Side-chain substitutions in a minibinder against polyketide cyclase

The target is a polyketide cyclase from Actinomycetes: MSQRGRAGVEHEVSRQVEAAAGVVWQVMIDVERWPEWTDSVTAVRRLDDGPFGLGSQVRIKQPGLPATVWRVTDFQRHKSFTWFTHSPGVRTFGFHRLVAESDGGVTVRLGIEQRGLLAPLAGMFLTGLTRRHVETEARSLKRRCERR

The starting design is a 94-residue minibinder: MEELLSEFFMAHAEFVRLFANPTSEEMAKAKKILDAEIKKLEDLAAEVEQAIKDSGNGKLTPKQLKKFKKEAIKLFRKFIKDTKKGRKVYEKNQ

Folding the sequences together gives this model.
Amino acid sequence: MSQRGRAGVEHEVSRQVEAAAGVVWQVMIDVERWPEWTDSVTAVRRLDDGPFGLGSQVRIKQPGLPATVWRVTDFQRHKSFTWFTHSPGVRTFGFHRLVAESDGGVTVRLGIEQRGLLAPLAGMFLTGLTRRHVETEARSLKRRCERR
Amino acid sequence: MEELLSEFFMAHAEFVRLFANPTSEEMAKAKKILDAEIKKLEDLAAEVEQAIKDSGNGKLTPKQLKKFKKEAIKLFRKFIKDTKKGRKVYEKNQ
């Protein structure tokens, strides 16, 4: 998962979601609709055709950050996906994982990790902002999926 | 502050793109200056990482953070400014 290099932001949020795992998964992979339910993303545009999966590229704009292109580097249907974006000197990974619970709900784990020679500098400035974005995404995903 | 870092990353990406293959002496001189500025940022990043490793709790103290941020801001602003000059050198040499 992580590449060699210095570390910056590392943060993970777990939340219980009272919805079927399939419902949560479909909301999560419908990436162009994220601006509809989370304030952590203001614009999303898929750059390729076909189903969202390994190798998919997505342009994402978040408050306080420039728009960047993320590429899916790992994809496990109904379980997890990881996407990656980079700036010179900094590589950023976004992690998304679902763990089905025995009681019928699902635990969502969302995380972010930065690596690279300049990542410690990015971390000093972006830790608060980036943590808030991940926490907002997790909270908003729960709300969206539980809204019936 | 997040805007400054965003400007820095955009300037850095532009520098890498425009100066991958300098085509004139003037471009090579601009590249050398900008390369040296990136090296200073990399050295500062290493200091930050080492300070975190030397801490007892994996965090910078508020005093260390303030000092390192101040240093980084100076270097970011210089690089952003010098990249704008470099872009003009690039445009002149097309």

All structures and binding outcomes described here are computed predictions, and none has been measured.

The first round makes H12R in helix 1 of the binder, where histidine rests against target P88. After this substitution, the binder is predicted to bind more loosely, and the start remains the working design. Arginine keeps the contact and adds a hydrogen bond to the P88 backbone, but binder S6 leaves target P66. The new bond may not repay the cost of ordering a long, flexible side chain.

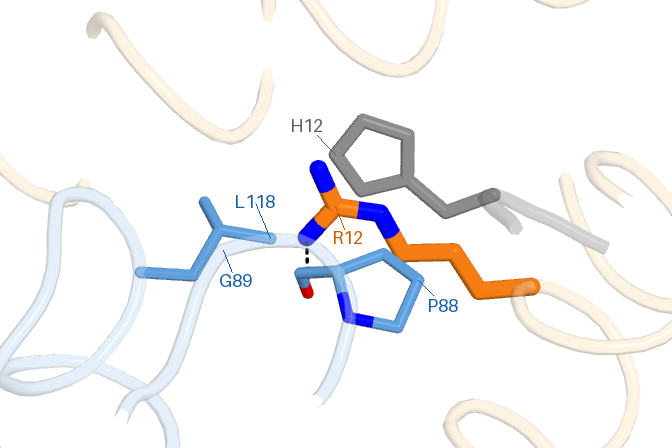
H12R beside target P88, G89 and L118, with the old side chain gray, the new one orange and target residues blue. Here and below, any dashes link polar atoms that lie close in one sampled model; the text counts only contacts that most of the models share.

Round 2 combines H12W/K69V, replacing the same histidine and a helix 3 lysine that lies against target M124 and F125. Predicted binding deteriorates sharply relative to the working design. Tryptophan reaches target L118 as well as P88, while valine keeps only F125. Losing M124 may matter, but the pair does not separate the two effects.

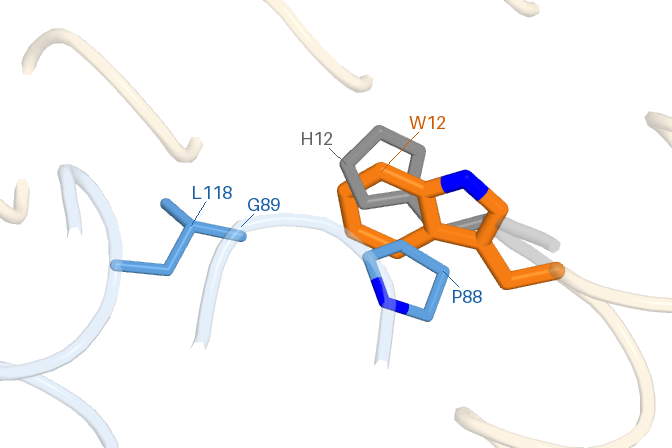
H12W near target P88, G89 and L118.

In round 3, F8V/E49S replaces a helix 1 phenylalanine touching target L118 and a helix 2 glutamate that forms a salt bridge with target R6. With both, the modelled binder appears to bind far less tightly. Valine has no lasting target contact, serine only grazes target A7 and P120, and binder E42 loses L118. Both replacements are probably too short to reach the former partners.

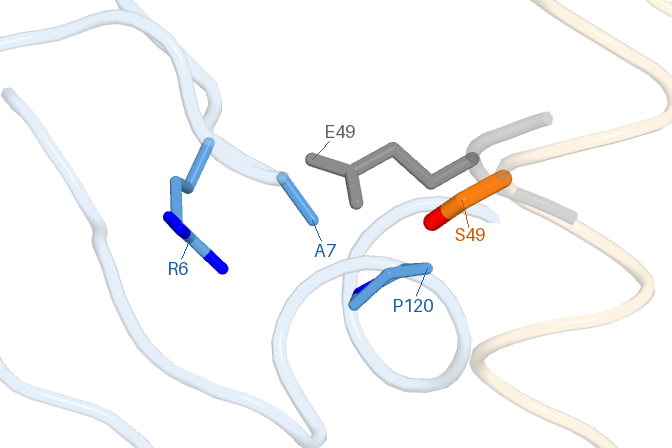
E49S with target R6, A7 and P120.

Round 4 changes that salt-bridging glutamate alone, as E49W. After this substitution, the binder is expected to bind about as before, and E49 stays. Tryptophan lies against target R6, A7 and P120, so broader packing plausibly offsets the lost charge pair.

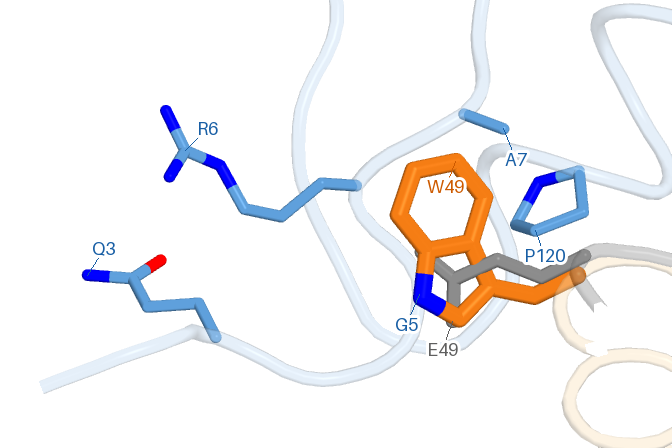
E49W alongside target R6, A7 and P120.

Round 5 introduces M1D at the binder's N-terminus, where methionine contacts target F125. Predicted binding improves, and the variant becomes the working design. Aspartate also touches F125, so the contacts do not explain the gain. One possibility is that a negative charge stabilizes the beginning of helix 1.

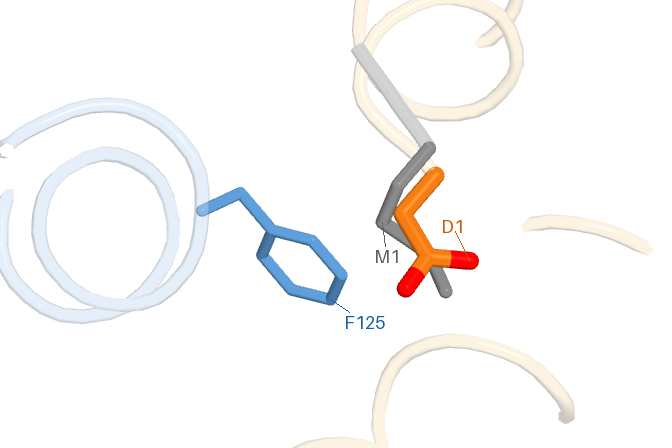
M1D next to target F125.

Round 6 makes E42M/A45I in helix 2, where glutamate touches target L117 and L118 and alanine touches P120 and L121. With this pair, the binder is predicted to bind much less tightly. Methionine retains only L117, while isoleucine adds target R6 and L118. Binder F9 gains L118, but binder V16, L44 and V48 lose target P88, L121 and P120, respectively. The branched isoleucine may wedge the surfaces apart, although E42M could also contribute.

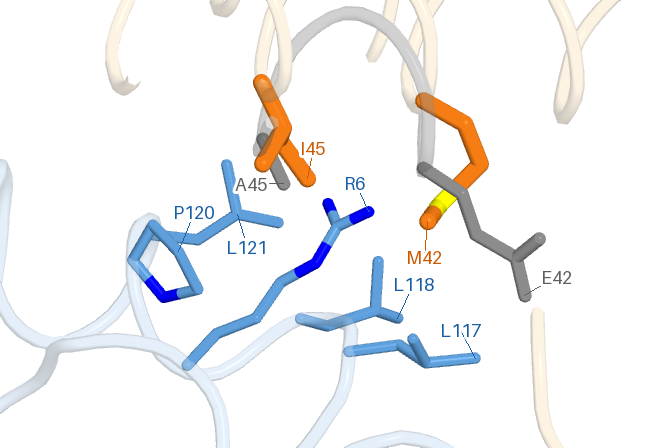
E42M/A45I among target R6, L117, L118, P120 and L121.

In round 7, L5A/I73M alters a helix 1 leucine touching target F125 and L126 and a helix 3 isoleucine touching F125. After these substitutions, the modelled binder likely binds tighter, and both are carried forward. The new residues keep the same partners. Elsewhere, binder E2 gains a hydrogen bond to the backbone of target L129 and a salt bridge with R132, and binder S6 bonds to the backbone of target G64. The pair may let helix 1 settle closer, though neither substitution can be credited alone.

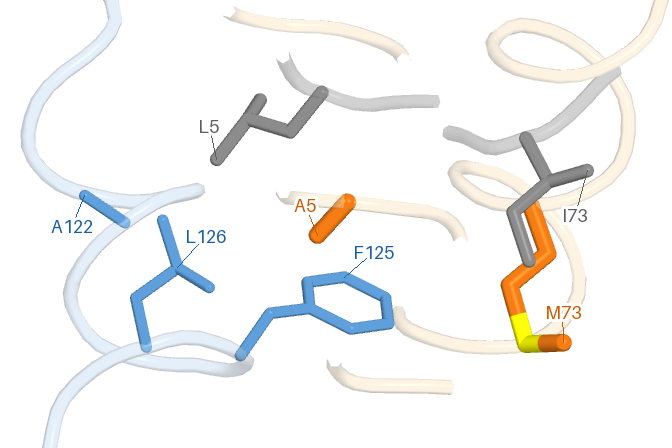
L5A/I73M around target A122, F125 and L126.

Round 8 tests E42I, replacing the glutamate beside target L117 and L118. Predicted binding holds roughly steady, and the working design keeps E42. Isoleucine touches both leucines, and its backbone forms a hydrogen bond with target R6. The nonpolar stem of glutamate may already supply the packing that is useful here.

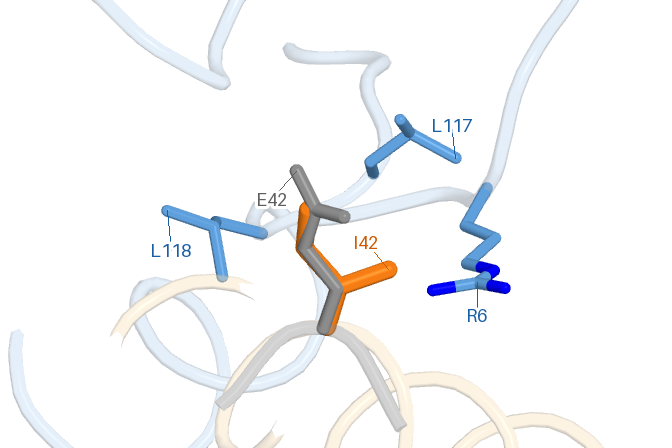
E42I with target R6, L117 and L118.

Round 9 returns to E49W, in a working design whose glutamate now touches target P120 and hydrogen-bonds to the R6 backbone. With tryptophan, the binder is predicted to bind more tightly, and the substitution is retained. The indole rests on target R6 and A7. The difference from round 4 may arise because E49 no longer has a salt bridge to give up, making aromatic packing a net gain.

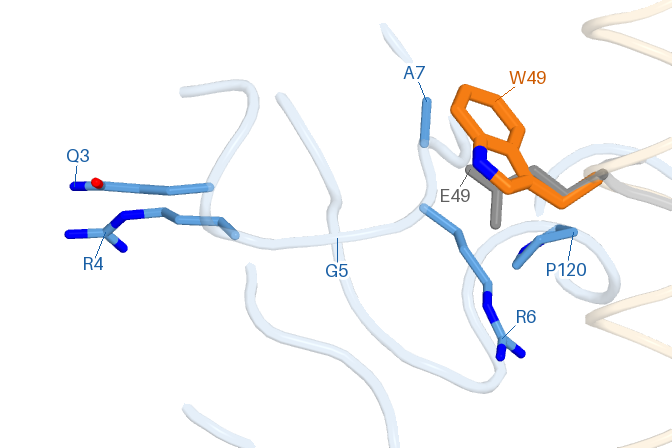
E49W beside target residues Q3 to A7 and P120.

Round 10 makes L41S/A45W in helix 2, where leucine meets target L121 and alanine sits against L118, P120 and L121. After the pair, the binder is expected to bind far more loosely. Serine makes no persistent target contact, while tryptophan extends to target L117 and M124. Binder D1, E42 and L60 lose target F125, L118 and M124, respectively. Both the removal of a hydrophobic contact and crowding at position 45 are plausible causes.

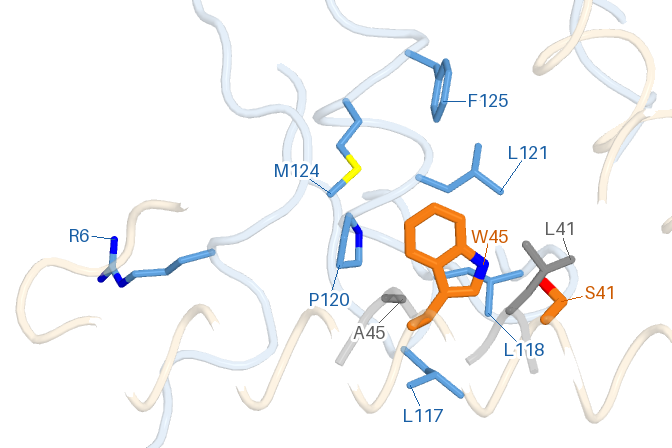
L41S/A45W amid target L117, L118, P120, L121 and M124.

Round 11 pairs F9L/K69I. Binder F9, in helix 1, contacts target L121, A122 and L126, while K69 touches target M124 and F125 and now hydrogen-bonds to the M124 backbone. Predicted binding falls far below that of the working design. Leucine touches only target P66, and isoleucine preserves the lysine's packing without its hydrogen bond. Binder A13 and V16 also leave target P88, and binder L41 leaves L121, suggesting that the disturbance spreads across the interface.

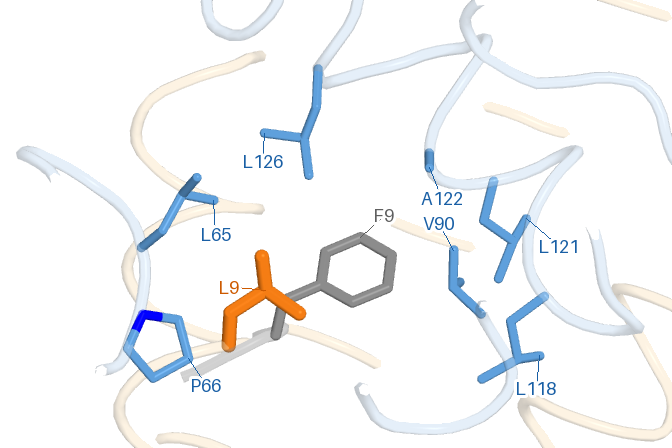
F9L near target P66, L121, A122 and L126.

In round 12, D1M/A46D restores methionine in place of the aspartate on target F125 and replaces a helix 2 alanine that just brushes target R6. With these substitutions, the binder is predicted to bind much less tightly. The variant cannot be placed reliably on the target, so contacts offer no explanation. Reversing round 5 may contribute, but A46D is not tested separately.

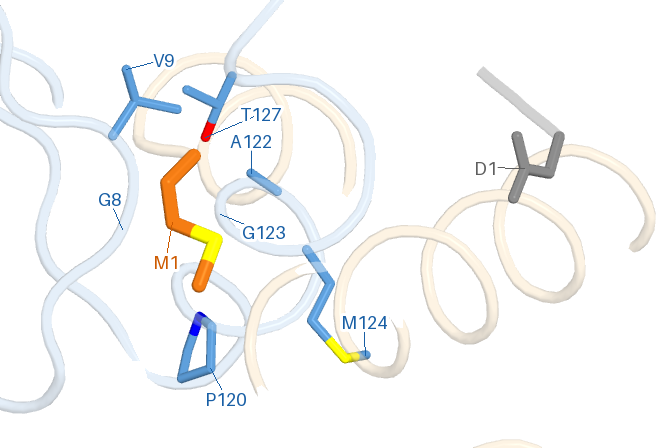
D1M, with the variant overlaid on the earlier design's pose, shown with target residues including A122, G123, M124 and T127.

Round 13 applies K69V alone, removing the lysine that lies along target M124 and F125 and bonds to the M124 backbone. After this substitution, the modelled binder likely binds far more loosely. Valine reaches only F125, and binder D1 loses that same residue. Lysine seems to serve twice, packing with its long carbon chain and donating a hydrogen bond at its tip. Neither valine nor isoleucine can do both, which is consistent with rounds 2 and 11.

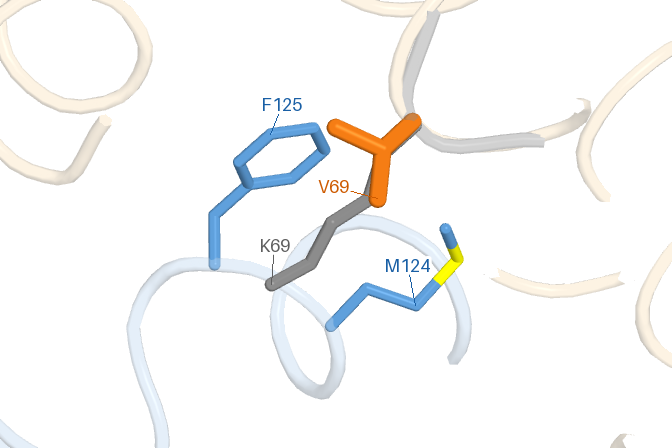
K69V opposite target M124 and F125.

Round 14 makes A45Y at the alanine nestled against target L118, P120 and L121. Computed binding deteriorates greatly against the working design. Tyrosine retains only P120, and binder E42, V48 and L60 lose target L118, P120 and M124, respectively. Together with the isoleucine and tryptophan variants, this suggests that bulk here displaces neighboring contacts.

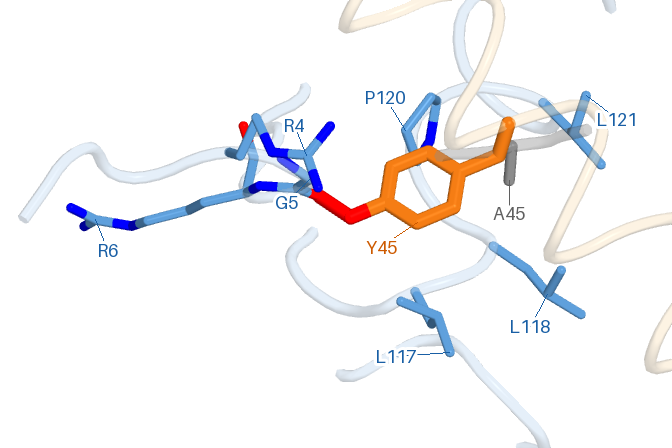
A45Y with target R6, L118, P120 and L121.

In round 15, V48A shortens a helix 2 valine that touches target P120 and M124. With alanine, the modelled binder appears to bind about as tightly, and V48 stays. Alanine only skims M124 and binder L60 loses it, while binder F9 gains target L118. The valine's packing may be dispensable, or the new contact may compensate.

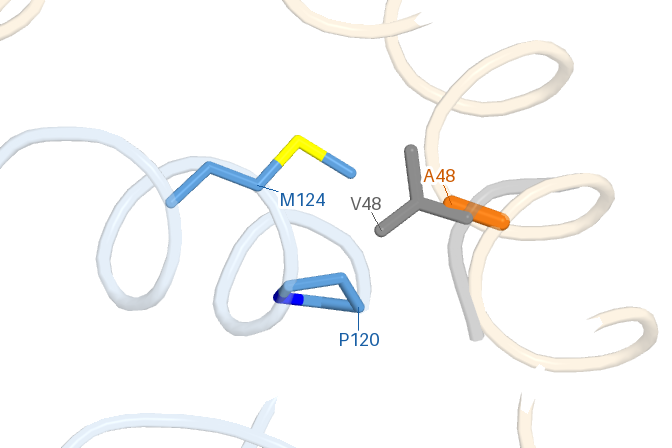
V48A beside target P120 and M124.

Round 16 applies F9L alone to the phenylalanine against target L121, A122 and L126. After this substitution, the binder is predicted to bind more loosely, and F9 is kept. Leucine holds L126 and picks up target P66 but loses L121 and A122, and binder A13 leaves target P88. The aromatic ring probably spans this hydrophobic surface better. The larger decline in round 11 implies an additional cost from K69I.

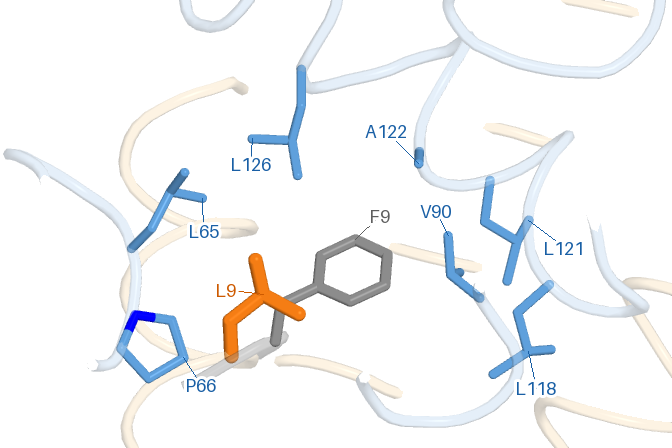
F9L among target P66, L121, A122 and L126.

The best design overall carries M1D/L5A/E49W/I73M and is predicted to bind far better than the start, with a confidently modelled interface. Its sequence is: DEELASEFFMAHAEFVRLFANPTSEEMAKAKKILDAEIKKLEDLAAEVWQAIKDSGNGKLTPKQLKKFKKEAMKLFRKFIKDTKKGRKVYEKNQ

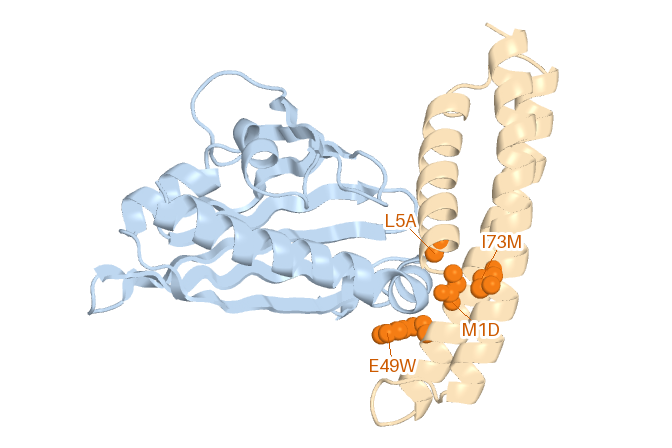
The whole final complex, with the target pale blue, the binder pale orange and side chains that differ from the start as orange spheres.

The predictions favor a binder that closely covers the target's hydrophobic helical surface from L118 to L129. The clearest preferences in the binder are an aromatic F9, a small A45, and a long, hydrogen-bonding K69 at target M124. Hydrophobic F8 and L41 also seem worth keeping, although each is changed only within a pair. Around target F125, the predictions favor aspartate at binder position 1 and the combination of A5 with M73, which comes with new polar contacts from binder E2 and S6. Tryptophan at position 49 suits target R6 and A7, though its benefit depends on the rest of the design.

Binder positions 42 and 48 tolerate isoleucine and alanine, respectively, without predicted gain. The predictions disfavor bulk at position 45, short branched residues at 69, leucine at 9 and arginine at 12. Several disfavored variants add contacts at the substituted residue while losing them elsewhere, so a side chain is best judged by how the whole interface fits around it.